# Fitting a nanobody to a response regulator

How does a binder cover oily side chains while satisfying the charges and backbone groups beside them? That is the problem posed by this site on a Caulobacterales response regulator, where helix, strand and loop residues meet. Every structure and binding effect described here is computed rather than measured.

Target sequence: MGWALGRHVLIIEDEALISIEIEALLSDQGFESFDWATSPRQALQCAKDHRPDLITADLRILDGTGLEAVDAILAEMADIPVVFVTANSDMLNGQSQFPVVTKPIMPAQLTAACQRVCQQAGV

Starting nanobody: QVQLVESGGGLVQAGGSLRLSCAASGFTGRIPLMGWYRQAPGKQRELVAAIVYSLFTNYADFVKGRFTISRGNAKNTVYLQMNSLSVEDTAVYYCATAEDVGDFTLTFDYWGQGTQVTVSS

In silico complex, binder last:
Amino acid sequence: MGWALGRHVLIIEDEALISIEIEALLSDQGFESFDWATSPRQALQCAKDHRPDLITADLRILDGTGLEAVDAILAEMADIPVVFVTANSDMLNGQSQFPVVTKPIMPAQLTAACQRVCQQAGV
Amino acid sequence: QVQLVESGGGLVQAGGSLRLSCAASGFTGRIPLMGWYRQAPGKQRELVAAIVYSLFTNYADFVKGRFTISRGNAKNTVYLQMNSLSVEDTAVYYCATAEDVGDFTLTFDYWGQGTQVTVSS
Repeated sequence: MGWALGRHVLIIEDEALISIEIEALLSDQGFESFDWATSPRQALQCAKDHRPDLITADLRILDGTGLEAVDAILAEMADIPVVFVTANSDMLNGQSQFPVVTKPIMPAQLTAACQRVCQQAGV
Repeated sequence: QVQLVESGGGLVQAGGSLRLSCAASGFTGRIPLMGWYRQAPGKQRELVAAIVYSLFTNYADFVKGRFTISRGNAKNTVYLQMNSLSVEDTAVYYCATAEDVGDFTLTFDYWGQGTQVTVSS
């Protein structure tokens, strides 16, 4: 319950309906502050303007990839928990540093992944 | 000018280990996709391992946990740590890179000249 309280989320996703869905699910968990980004450049700027406590990222976004966005953010402000939320599963048959939730989003899967990475970051 | 330079190959006894390195130059910025292929005599070139930034790795089924792909943080250098080698791992190992991962298909654009790995029984 308290793992989400008062924390800021950056949602990296270029489909507005999916961003609304993710925000609603995380708001139900107690997150109260959100930014949306649709491209790697916008994501990095959002993170610089307000450091996120959690990033959710789709792999395929406008003008690049969520991998590019996360890589750039972590290069500047390490130790941010990340969860990937994506439909593209081909590369994901390998091993990911961070949890991956596939679309369509199952609420319990998203919640559990976000909770795990936030608890591992020692908050 | 794009250059991929492999090193670390050689002769090793079965059960032994080698670490391959590849330095990539002629690229601007951080290369998104780097990987290793191999080709044994009379066989087709096959993927061994791939890495996307430092966030995802993919291994061929025959690796079975024996090899680890990794990369340098500030340099476009990719490594392949090869453990528990067997005679079936004897091949020329090629470094490969791509500047675009847009469709996530592990399609590579640039190739090194290769480094020989020979595993003796």

Numbering is sequential along each chain, not by an antibody scheme. All edits are to the binder, and each variant is made from the running best, initially the starting nanobody.

## The CDR2 loop

Problem: Characterise the effect of Y53N, L55M, F56L and T57R on binding.

Solution: Unfavourable: predicted binding suffers, and the edits are dropped. Binder Y53, L55 and F56 originally gather around target L67. The variant docks differently, with M55 against target E32 and F34, and L56 against target S19, I20, E23 and W36. Losing two aromatic rings may undermine the original fit.

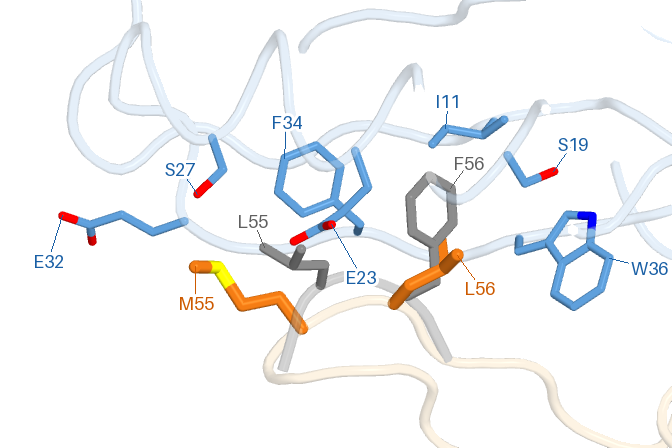
F56L and L55M near target S19, E23, F34 and W36, with the old binder laid onto the new pose, old side chains gray, new ones orange and target residues blue. Each close-up shows one of several predicted models, with close polar atoms joined by dashes; the text counts only contacts that most of the models share.

Problem: Does the variant with S54L, L55G, T57L and L106M bind more tightly or more loosely than the running best?

Solution: Far more loosely, by prediction, and no reliable placement emerges. Glycine removes the leucine side chain that rests against target L67, V70 and F98, a plausible cost, though the other edits may contribute.

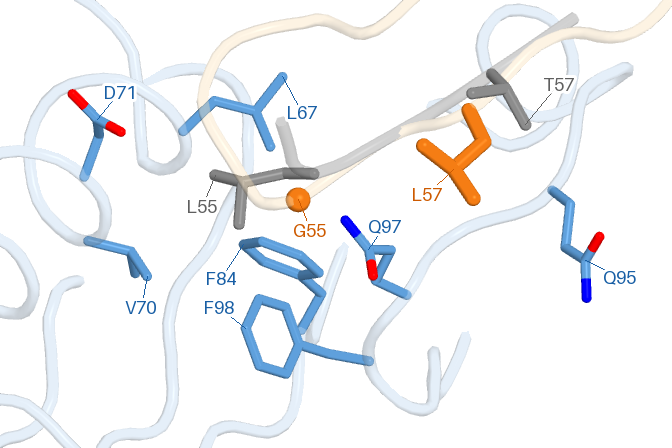
L55G and T57L with target L67, V70, Q95, Q97 and F98.

Problem: Might the S54N variant be expected to bind more poorly?

Solution: No; it is expected to bind better, and S54N is carried forward. Serine and asparagine both merely graze target Q97, so these contacts do not explain the gain.

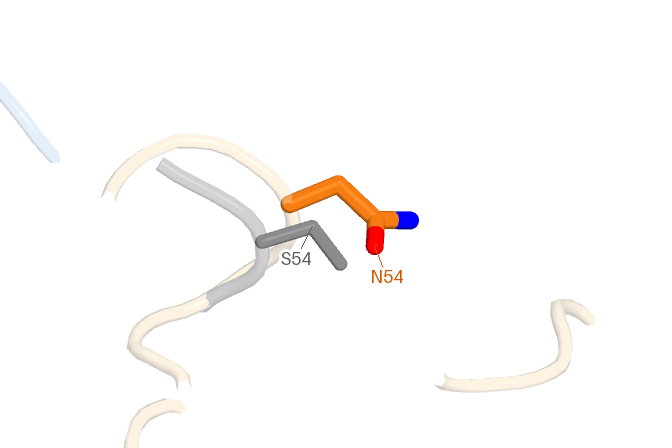
S54N, with no target residue close enough to be drawn.

## CDR2 and its flanking loops

Problem: Do N58S, Y59I, F104L and T105V weaken or strengthen binding?

Solution: They weaken predicted binding and are dropped. Binder position 58 loses its hydrogen bond to the backbone of target N93, while position 104 trades target R60 and T65 for L67, M91 and L92. CDR2's backbone bonds to target Q95 and Q97 also disappear, perhaps outweighing the new hydrophobic contacts.

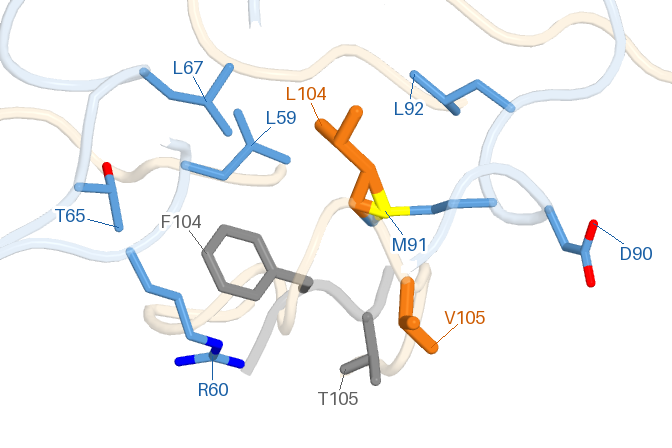
F104L and T105V with target L59, R60, L67, M91 and L92.

Problem: Assess whether R30G, F56T and F104T damage binding.

Solution: They do; predicted binding suffers greatly, and the docking becomes uncertain. In the running best, binder R30 forms a salt bridge with target D71, F56 lies along target residues 92–96, and F104 covers target L59, R60 and T65. The small replacements probably cannot fill these roles.

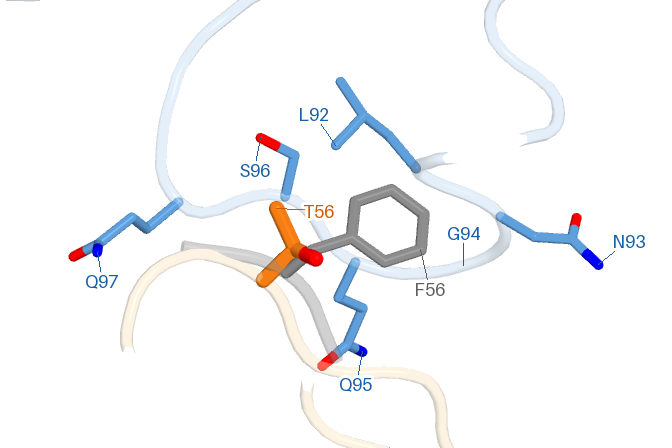
F56T with the target stretch from L92 to Q97.

Problem: Characterise the effect of L55I, N58Q and F104H on binding.

Solution: Strongly unfavourable in the prediction. Binder I55 keeps the backbone bond to target Q97, but Q58 loses the bond to target N93. Binder H104 leaves the phenylalanine's patch and hydrogen-bonds to target S89 and N93. New polar bonds may be poor compensation for lost packing.

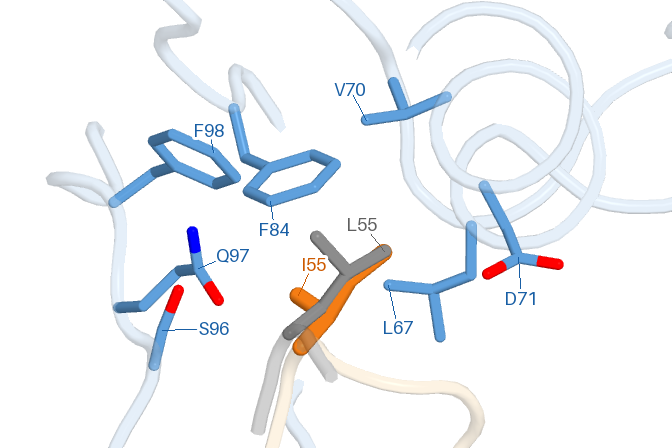
L55I with target L67, V70, F84, Q97 and F98.

Problem: Does the variant with N58S alone bind more tightly or more loosely?

Solution: More loosely, by prediction, so asparagine stays. The hydrogen bond to the backbone of target N93 disappears, as does a bond between binder G102 and target R60. Serine may be too short to reach, and since the longer glutamine also misses that bond, precise geometry seems to matter.

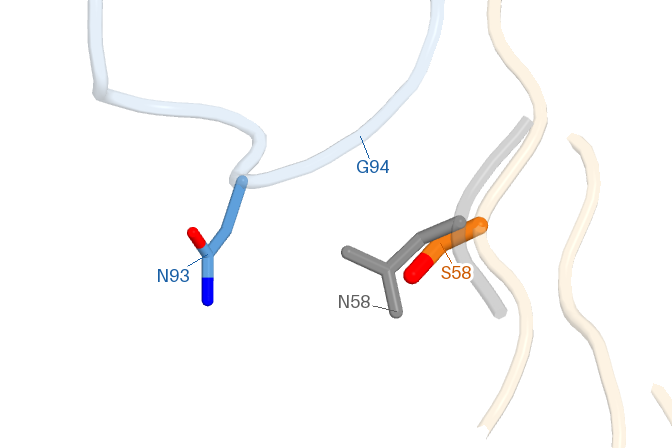
N58S beside target N93 and G94.

Problem: Might the variant with R30H, F56W and F104L be expected to bind more poorly?

Solution: No; better binding is expected, and it becomes the running best. Binder W56 retains most of phenylalanine's loop contacts, adds target L59, F84, M91 and V100, and hydrogen-bonds to the backbone of target L92 and N93. A large ring system bearing an NH group plausibly suits this oily, backbone-lined spot, though no edit is isolated. Binder H30 replaces the salt bridge to target D71 with a hydrogen bond, and L104 meets target L59, R60 and D90.

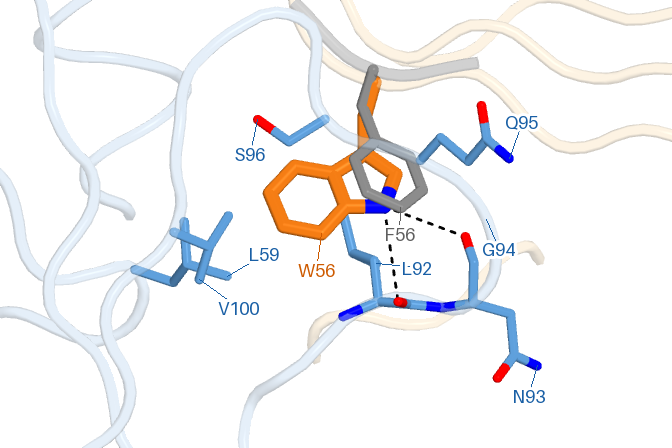
F56W with target L59, L92, N93, Q95 and V100.

## The helix face and neighbouring hydrophobic patch

Problem: Do Y53K, L104I and T105Y weaken or strengthen binding?

Solution: They sharply weaken predicted binding, leaving no dependable model of the complex. Binder Y53 normally lies across target L67, E68 and D71. Lysine might seem a match for those acids, but the ring's flat surface may matter more. The CDR3 edits could also be responsible.

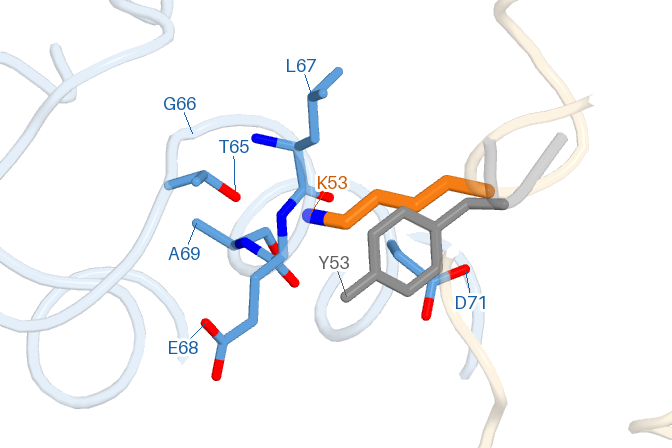
Y53K near target L67, E68 and D71, with the variant laid onto the earlier design's pose.

Problem: Assess whether H30N, L55V and W56Q damage binding.

Solution: They do; computed binding suffers severely. Binder N30 loses the hydrogen bond to target D71, and V55 lacks the backbone bond to target Q97. Of tryptophan's broad footprint, Q56 keeps only target L92 and S96, probably leaving hydrophobic surface poorly covered.

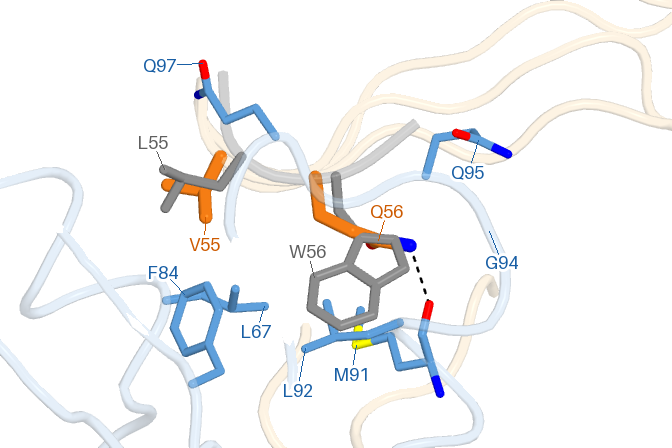
W56Q and L55V with target L67, F84, M91, L92 and Q97.

Problem: Characterise the effect of Y53N, N54L, G102A and D103G on binding.

Solution: Very unfavourable: predicted binding falls steeply, with no clear docking arrangement. Binder positions 54, 102 and 103 only skim the target in the running best, so the loss of tyrosine from the target helix is the natural suspect. Moving a glycine could also reshape CDR3.

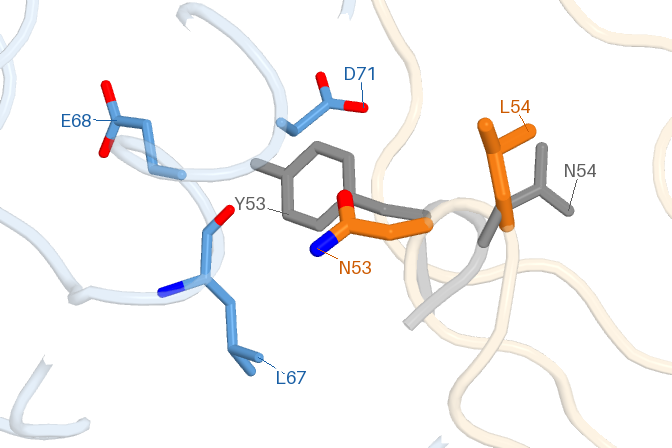
Y53N and N54L near target L67, E68 and D71, with the variant laid onto the earlier design's pose.

Problem: Would you say the variant with N54Q, L55W, N58T and G102M binds more tightly or more loosely?

Solution: Much more loosely, as modelled. Binder W55 reaches target L74 but gives up L67 and D71, while binder W56 loses target F84, which suggests crowding. Binder T58 also lacks the bond to target N93. A new backbone bond from M102 to target R60 does not rescue the variant.

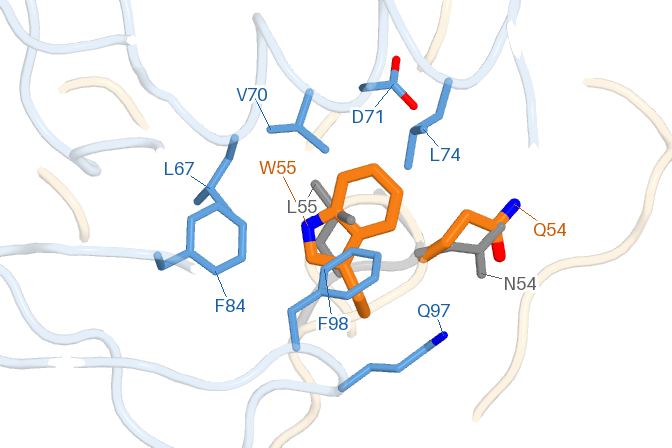
L55W and N54Q with target L67, V70, L74, Q97 and F98.

## The periphery and the target's loops

Problem: Might the variant with I31V, P32A, V101I and T107E be expected to bind more poorly?

Solution: No; it is predicted to bind better, and all four edits are kept. Binder positions 31, 32 and 107 make no lasting contact before or after. I101 brushes target T65, as valine does, and also L92, while binder L104 gains target T65. The contacts explain little, though a change in loop shape is possible.

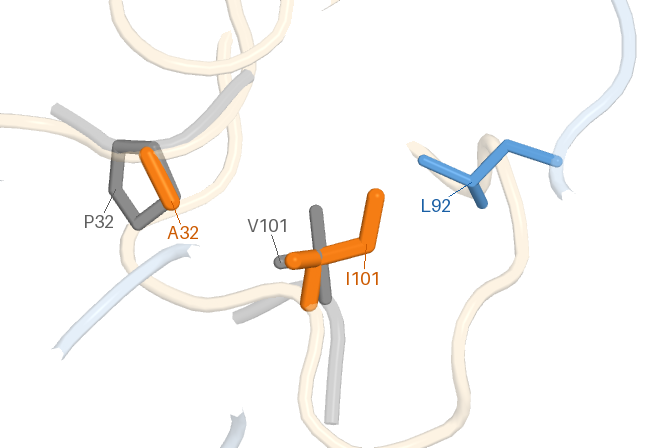
V101I and P32A with target L92.

Problem: Do N54Y, L55V, N58D and G102A weaken or strengthen binding?

Solution: They greatly weaken predicted binding. The shorter V55 keeps target F98 but loses L67, V70 and D71. Binder D58 stays against target N93 and G94 without the hydrogen bond, perhaps because aspartate lacks asparagine's donor group.

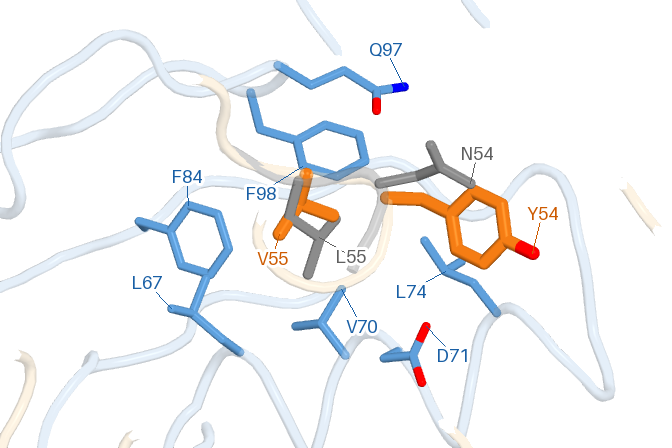
L55V and N54Y with target L67, V70, D71, Q97 and F98.

Problem: Assess whether W56T, T57N, D103E and L104Q damage binding.

Solution: They do; predicted binding suffers heavily, and the binder cannot be placed with confidence. Polar residues replace both W56, which spans target F84, M91 and V100, and L104, which covers target L59 and L92. Lost hydrophobic burial is a likely cause, and the running best stands.

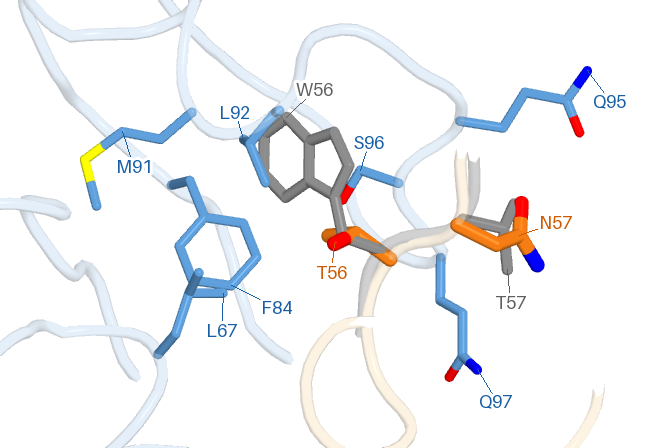
W56T and T57N with target F84, M91, L92 and Q95.

## What this target wants

The overall best carries R30H, I31V, P32A, S54N, F56W, V101I, F104L and T107E. It is predicted to bind far better than the start, through a confidently modelled interface.

Final sequence: QVQLVESGGGLVQAGGSLRLSCAASGFTGHVALMGWYRQAPGKQRELVAAIVYNLWTNYADFVKGRFTISRGNAKNTVYLQMNSLSVEDTAVYYCATAEDIGDLTLEFDYWGQGTQVTVSS

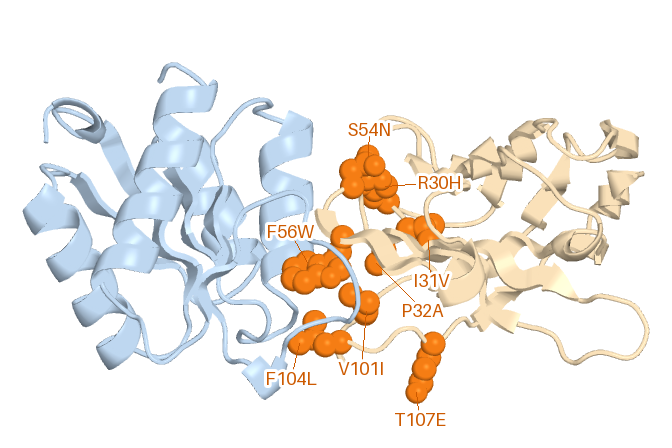
The final complex, with the target pale blue, the binder pale orange and side chains that differ from the start as orange spheres.

The predictions favour an interface centred on CDR2: tyrosine at 53 against the target helix, leucine at 55 against target L67, V70 and F98, and tryptophan at 56 bridging hydrophobic residues and loop backbone. Backbone bonds from binder 55 and 57 to target Q97 and Q95 accompany that packing, and asparagine at 58 bonds to target N93. On the flanks, they favour a hydrogen-bond donor at binder 30 for target D71, and a hydrophobe such as leucine at 104 for target L59 and R60.

The predictions discourage small or polar replacements at binder 53, 56 and 104, a different size or branching at 55, and giving up asparagine at 58. Only S54N and N58S are tested alone, so the other preferences remain inferences from grouped edits.